Reshaping a minibinder against a DUF2922 protein

A loop phenylalanine is the only aromatic residue in this site on the DUF2922 domain-containing protein from Moorella thermoacetica. The rest of the site offers aliphatic side chains, exposed backbone and a few charges, which a 92-residue minibinder meets mainly with its second and fourth helices.

Target sequence: MPTKRLELIFQNAAGRRTTLVIQEPRENLTEADVRAAMDLILARNIFTSPGGDLTAITGARIVTRDVTDIIAS

Starting binder sequence: EEEEEEEEDDEKVEEVVDIIAELVEEREEDEDINALVQAMVNIAKSAKLSRKQFEKVFRRILKRLRKNGKPYLIERVEVIFLVIFILLFPDP

Predicted complex (target, then binder):
Amino acid sequence: MPTKRLELIFQNAAGRRTTLVIQEPRENLTEADVRAAMDLILARNIFTSPGGDLTAITGARIVTRDVTDIIAS
Amino acid sequence: EEEEEEEEDDEKVEEVVDIIAELVEEREEDEDINALVQAMVNIAKSAKLSRKQFEKVFRRILKRLRKNGKPYLIERVEVIFLVIFILLFPDP
Repeated sequence: MPTKRLELIFQNAAGRRTTLVIQEPRENLTEADVRAAMDLILARNIFTSPGGDLTAITGARIVTRDVTDIIAS
Repeated sequence: EEEEEEEEDDEKVEEVVDIIAELVEEREEDEDINALVQAMVNIAKSAKLSRKQFEKVFRRILKRLRKNGKPYLIERVEVIFLVIFILLFPDP
């Protein structure tokens, strides 16, 4: 079965990107759900990075990994 | 007769509470909190906790943080749990 990871991509104070990875997010996530989680992270300032505090949402994406074994072990 | 089932549920929850509480308390300094969030997510998935079991974990960790005099961690822990509830557990 394919596996999924959710990448939450933020900008930090240094202008660089910081990505939070959530493995196997729940099904049926909406943009509103993801935005609510990211807004909560920004508003409460719970992340610290080498480039300073997170300042903005850059984006979010789901990456799907599908593995088919040609030779099983 | 039902006492064994309740004790097993509490034992699993308490085991997870111990693991997460240690992780949270070790990260008093401004380290990469992403590692803490990922560890908590991994623990929740690995233990196969239900939403209700994870709610118990959440409440017990907050109680410990109050007792240990670490109120500055409570807000961060609340946010991390809320994010996990949004992203990992089905919304009814």

Every structure, and every gain, loss or neutral effect, is a computational estimate rather than a measurement. Each mutant is built on the current lead, the best binder so far, and compared with it.

Bearing Val37Leu+Asn42Ser, the binder is predicted to bind more strongly. In helix 2, Val37 rests against target Leu20, whereas the longer leucine reaches target Ile22 and Phe47. Position 42 makes no lasting contact in either form. Better hydrophobic packing is a plausible cause, though neither mutation is tested alone. Both pass into the current lead.

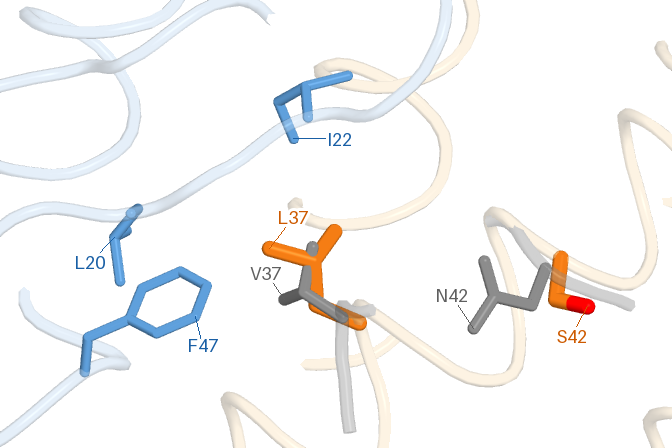
Val37Leu+Asn42Ser, with old side chains in gray, new ones in orange, and target Leu20, Ile22 and Phe47 in blue. Dashes in these pictures mark polar contacts in a single prediction; the text follows the consensus of the predictions, so the two can differ.

The mutant carrying Asn34Trp+Leu37Tyr underperforms the current lead in predicted binding. Tryptophan keeps Asn34's contact with target Leu20 and adds Thr18, Phe47 and a hydrogen bond to the Thr48 backbone, while tyrosine keeps leucine's partners. However, binder Gln38 loses its hydrogen bond to the backbone of target Val21. Two bulky rings may displace helix 2, and the pair is dropped.

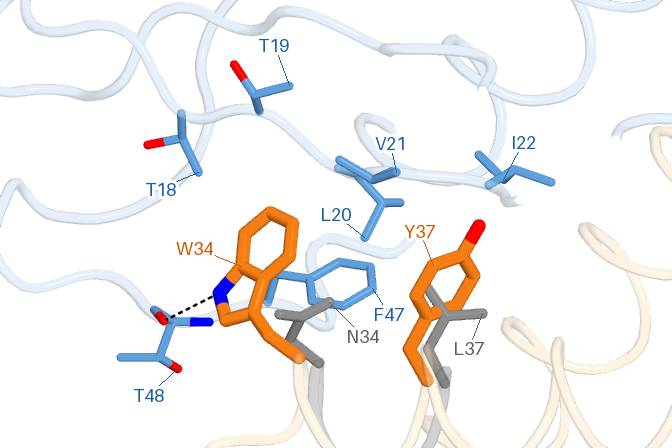
Asn34Trp+Leu37Tyr beside target Thr18, Leu20, Ile22, Phe47 and Thr48.

Val41Gln+Arg76Val pushes predicted binding downward. Val41 in helix 2 only grazes target Gln23, whereas glutamine hydrogen-bonds to the backbone of Val21 and Gln23. Position 76 in helix 4 stays against target Ile46, while contacts further along that helix shift. The new bonds may not repay the cost of taking water from glutamine, but either mutation could be responsible.

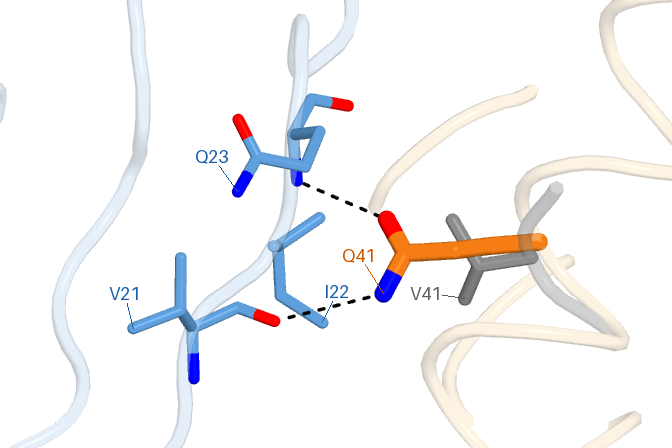
Val41Gln with target Val21, Ile22 and Gln23.

As for Leu87Asn+Leu88Met, the binder is expected to hold the target far more loosely. Leu87, near the end of helix 4, sits among target Leu6, Ile22, Leu29 and Ala37 and shares a backbone hydrogen bond with Arg26. Binder Leu88 makes only glancing contact. The mutant cannot be placed reliably on the target, so its contacts are unknown. A polar asparagine probably suits this greasy pocket poorly, although methionine may contribute.

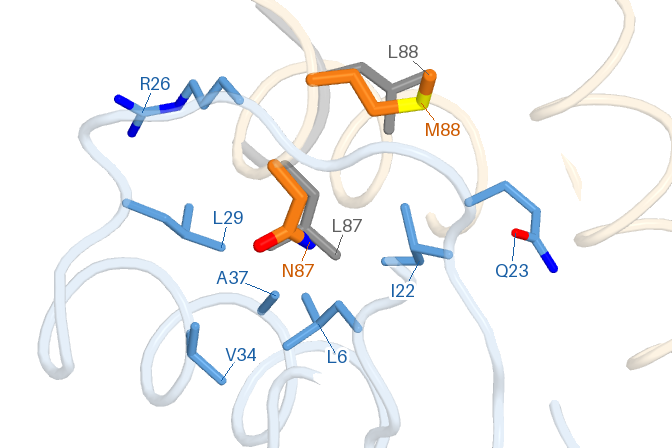
Leu87Asn+Leu88Met with target Leu6, Ile22, Arg26, Leu29 and Ala37.

With Arg76Tyr, the binder is predicted to bind with about the same strength. Both side chains lie against target Ile46, suggesting that a ring can stand in for arginine's hydrocarbon stem. Neutral mutations like this are not carried forward.

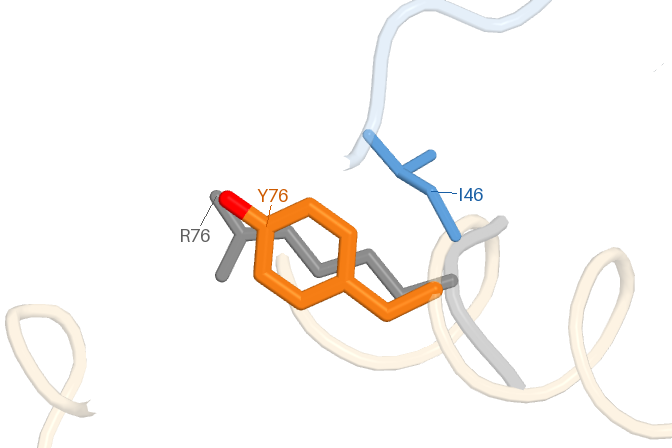
Arg76Tyr next to target Ile46.

The Lys45Thr mutant roughly matches the current lead in computed binding. Lys45 in helix 2 lies against target Glu24 and hydrogen-bonds to its backbone, while the shorter threonine only brushes Gln23 and Glu24. The lysine's contacts seem to add little, perhaps because water competes for them.

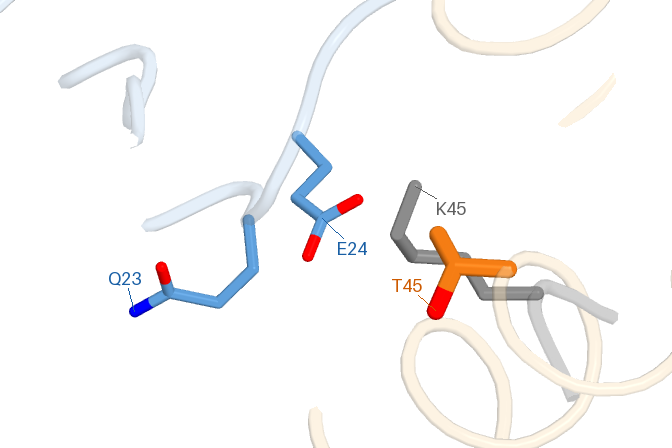
Lys45Thr near target Gln23 and Glu24.

Asn34Gly+Glu78Arg moves modelled binding downward. Glycine gives up most of the contact with target Leu20 and may loosen helix 2. In helix 4, Glu78 forms a salt bridge with target Arg44, and the mutation replaces that pairing with a like charge. Either change could account for the loss.

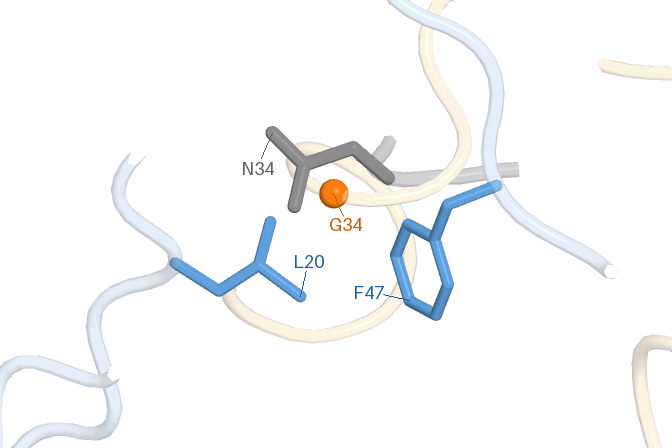
Asn34Gly with target Leu20 and Phe47.

For Leu37Met+Phe89Glu, the prediction is looser binding. Methionine retains target Ile22 and Phe47 and adds Leu20. Binder loop residue 89 keeps its hydrogen bond to target Arg26, which it makes through its backbone. These contacts do not explain the decline, though methionine's flexibility or the new charge might.

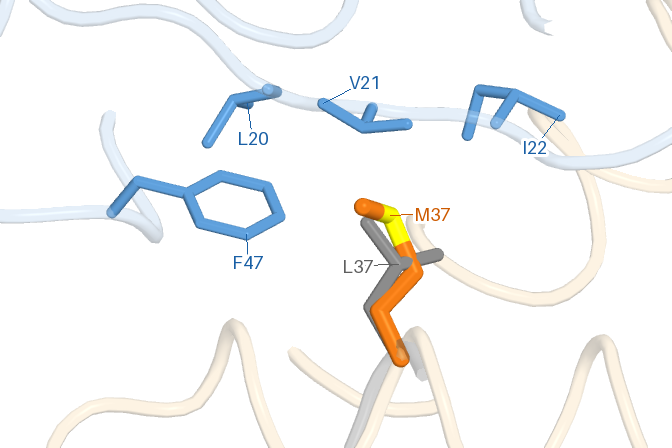
Leu37Met among target Leu20, Val21, Ile22 and Phe47.

Bearing Asp91Glu, the binder has essentially unchanged predicted affinity. The longer side chain on this loop gains a salt bridge with target Arg26 but remains near the negative charge of target Asp33. That lingering repulsion may limit the benefit.

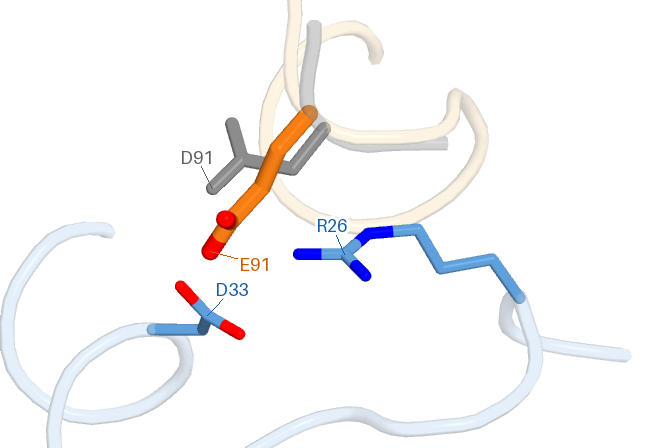
Asp91Glu with target Arg26 and Asp33.

The mutant carrying Ile33Ala outperforms the current lead in predicted binding. Alanine in helix 2 still touches target Ile46 and Phe47, and binder Ile80 now reaches Ile46 too. The smaller side chain may let both helices settle against this loop, and alanine also favors helical structure. Ile33Ala joins the current lead.

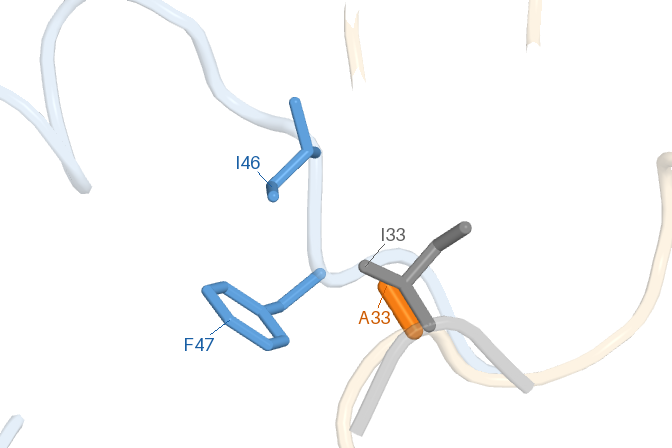
Ile33Ala beside target Ile46 and Phe47.

Gln38Glu+Leu87Ile pushes computed binding downward. Gln38 hydrogen-bonds to the backbone of target Val21, and glutamate, lacking the amide donor, loses that bond. Isoleucine keeps Leu87's pocket contacts and adds target Pro25, while binder Ala33 loses touch with target Ile46. The missing bond is a reasonable suspect, but this pair alone cannot establish that.

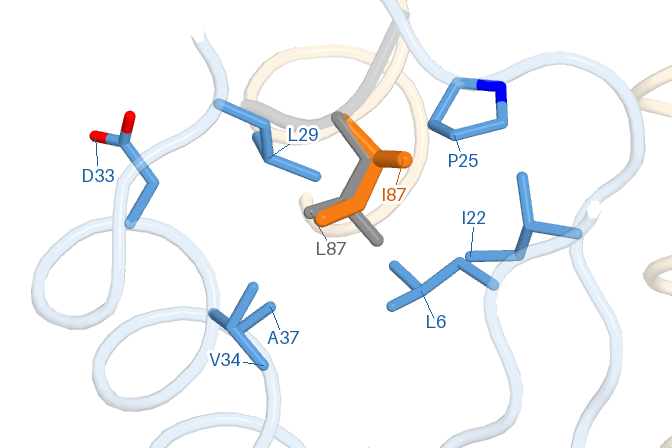
Leu87Ile among target Leu6, Ile22, Pro25, Leu29 and Ala37.

As for Leu87Ile alone, the binder is expected to bind much like the current lead. Isoleucine again fills the pocket and preserves the backbone bond with target Arg26. The pocket apparently accepts either isomer, which points to Gln38Glu as the liability in the previous mutant.

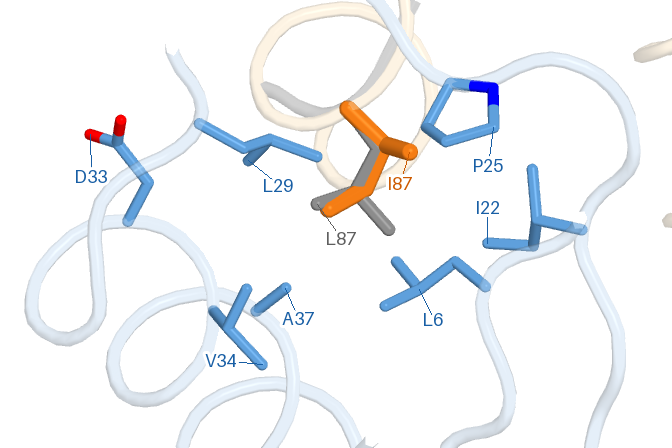
Leu87Ile with target Leu6, Ile22, Pro25, Leu29 and Val34.

With Glu78Met, predicted binding strength stays about the same. The salt bridge to target Arg44 disappears, and methionine finds no steady partner. This bridge looks dispensable, so the earlier decline with Asn34Gly+Glu78Arg more likely reflects the glycine or the added positive charge.

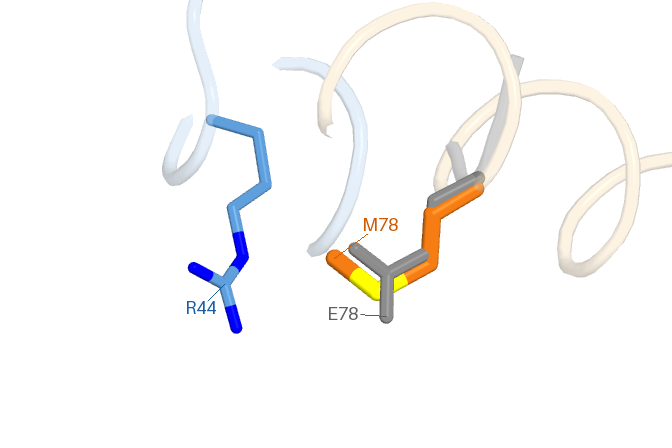
Glu78Met near target Arg44.

The Asn34Ser mutant is on a par with the current lead in modelled binding. Serine keeps target Phe47 but loses Leu20, while binder Asp32 and Ala33 gain hydrogen bonds to the backbone of target Thr48 and Ile46, respectively. The gains and the loss may cancel.

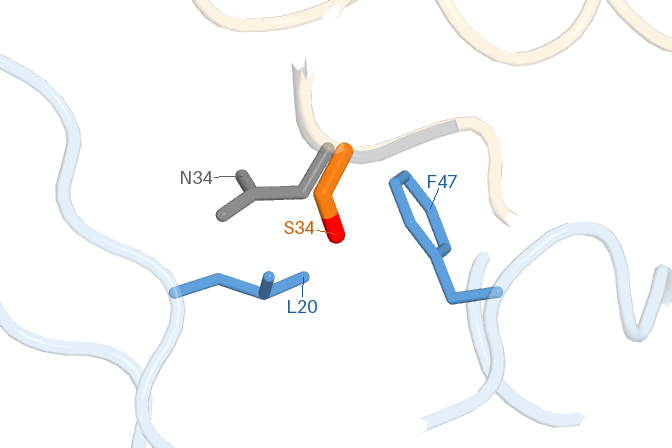
Asn34Ser beside target Leu20 and Phe47.

Val16Ala+Leu87Ile sends predicted binding downward. Isoleucine makes the same pocket contacts as in the neutral single mutant, so suspicion falls on Val16Ala. Position 16 in helix 1 has no stable target contact before or after, and the interface offers no clear explanation. Trimming it may weaken the binder's own fold.

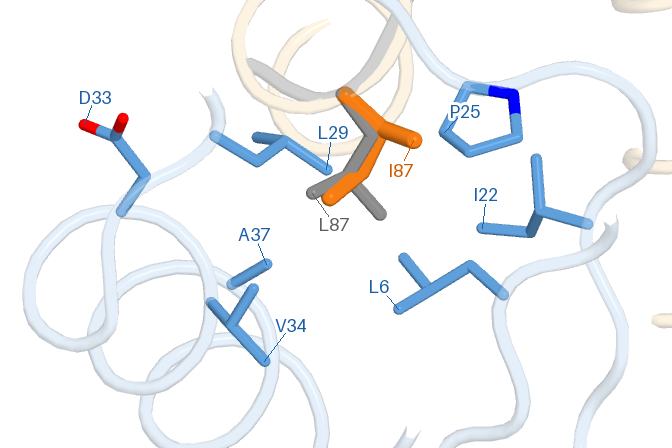
Leu87Ile surrounded by target Leu6, Ile22, Pro25, Leu29 and Ala37.

For Ala33Gly+Glu75Leu, the computed result is looser binding. Glycine loses target Ile46 and only skims Phe47. Leucine in helix 4 cannot keep Glu75's salt bridge to target Arg44, and the bridge from binder Glu78 goes as well. Lost packing, a more flexible helix and the loss of both bridges could each contribute.

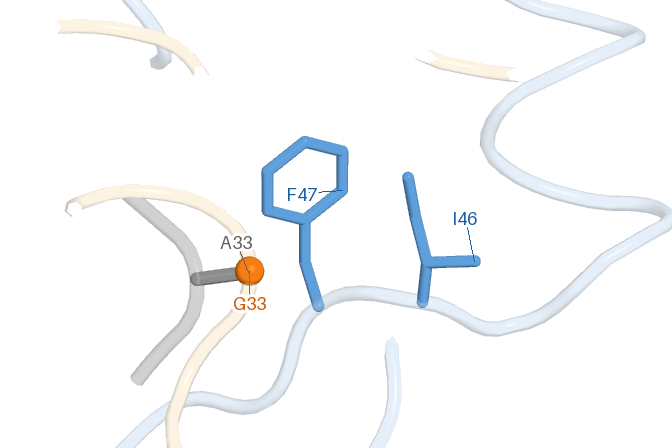
Ala33Gly with target Ile46 and Phe47.

Bearing Val79Glu, the binder is predicted to bind far less strongly. Val79 in helix 4 nestles against target Arg44 and Ile46. Glutamate keeps both and adds a hydrogen bond to the backbone of target Ile41, but binder Ile80 loses Ile46. Burying a charge among these hydrocarbon groups probably costs more than the bond returns.

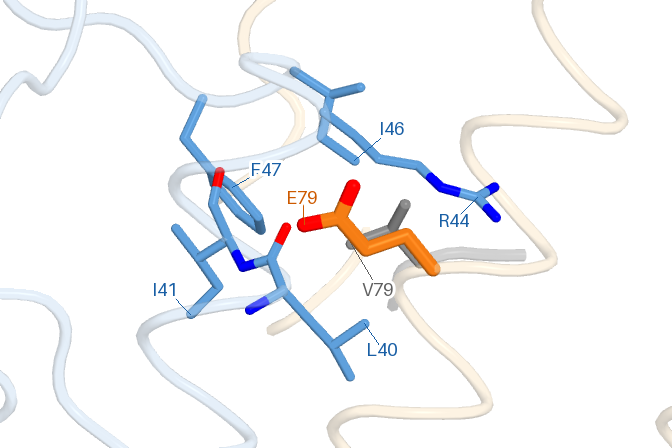
Val79Glu among target Leu40, Ile41, Arg44, Ile46 and Phe47.

The Val79Phe mutant falls far short of the current lead in predicted binding. The ring contacts target Leu40 and Arg44 but leaves Ile46. Along helix 4, binder Glu78, Ile80 and Leu87 lose target Arg44, Ile46 and Ile22, respectively, suggesting that the extra bulk shifts the helix. Position 79 appears to need compactness as well as hydrophobicity.

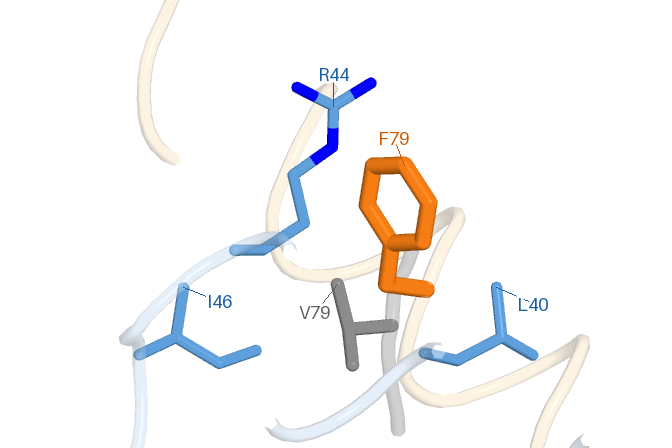
Val79Phe beside target Leu40, Arg44 and Ile46.

The best design overall carries Ile33Ala+Val37Leu+Asn42Ser and is predicted to bind far better than the starting binder.

Final sequence: EEEEEEEEDDEKVEEVVDIIAELVEEREEDEDANALLQAMVSIAKSAKLSRKQFEKVFRRILKRLRKNGKPYLIERVEVIFLVIFILLFPDP

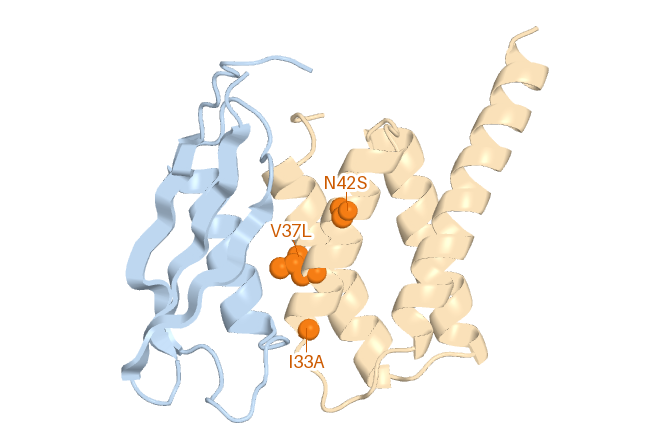
The final complex, with the target in pale blue, the binder in pale orange, and side chains that differ from the start as orange spheres.

Against this target, the predictions favor closely fitting nonpolar side chains on two helices. On binder helix 2, that means alanine at 33 against target Ile46 and Phe47, leucine at 37 against Ile22 and Phe47, and probably a hydrogen-bond donor at 38 for the Val21 backbone. On helix 4, it means a compact valine at 79 beside target Arg44 and Ile46, and leucine or isoleucine at 87 in the pocket lined by Leu6, Ile22, Leu29 and Ala37. Keeping at least one acidic residue near target Arg44 may also help.

Binder positions 34, 45, 76, 78 and 91 each tolerate a substitution without predicted gain. The predictions argue most clearly against a negative charge or a large ring at 79. Less certainly, because the mutations come in pairs, they disfavor a polar residue at 87, glycine or bulky aromatics on the contact face of helix 2, and trimming Val16 away from the interface.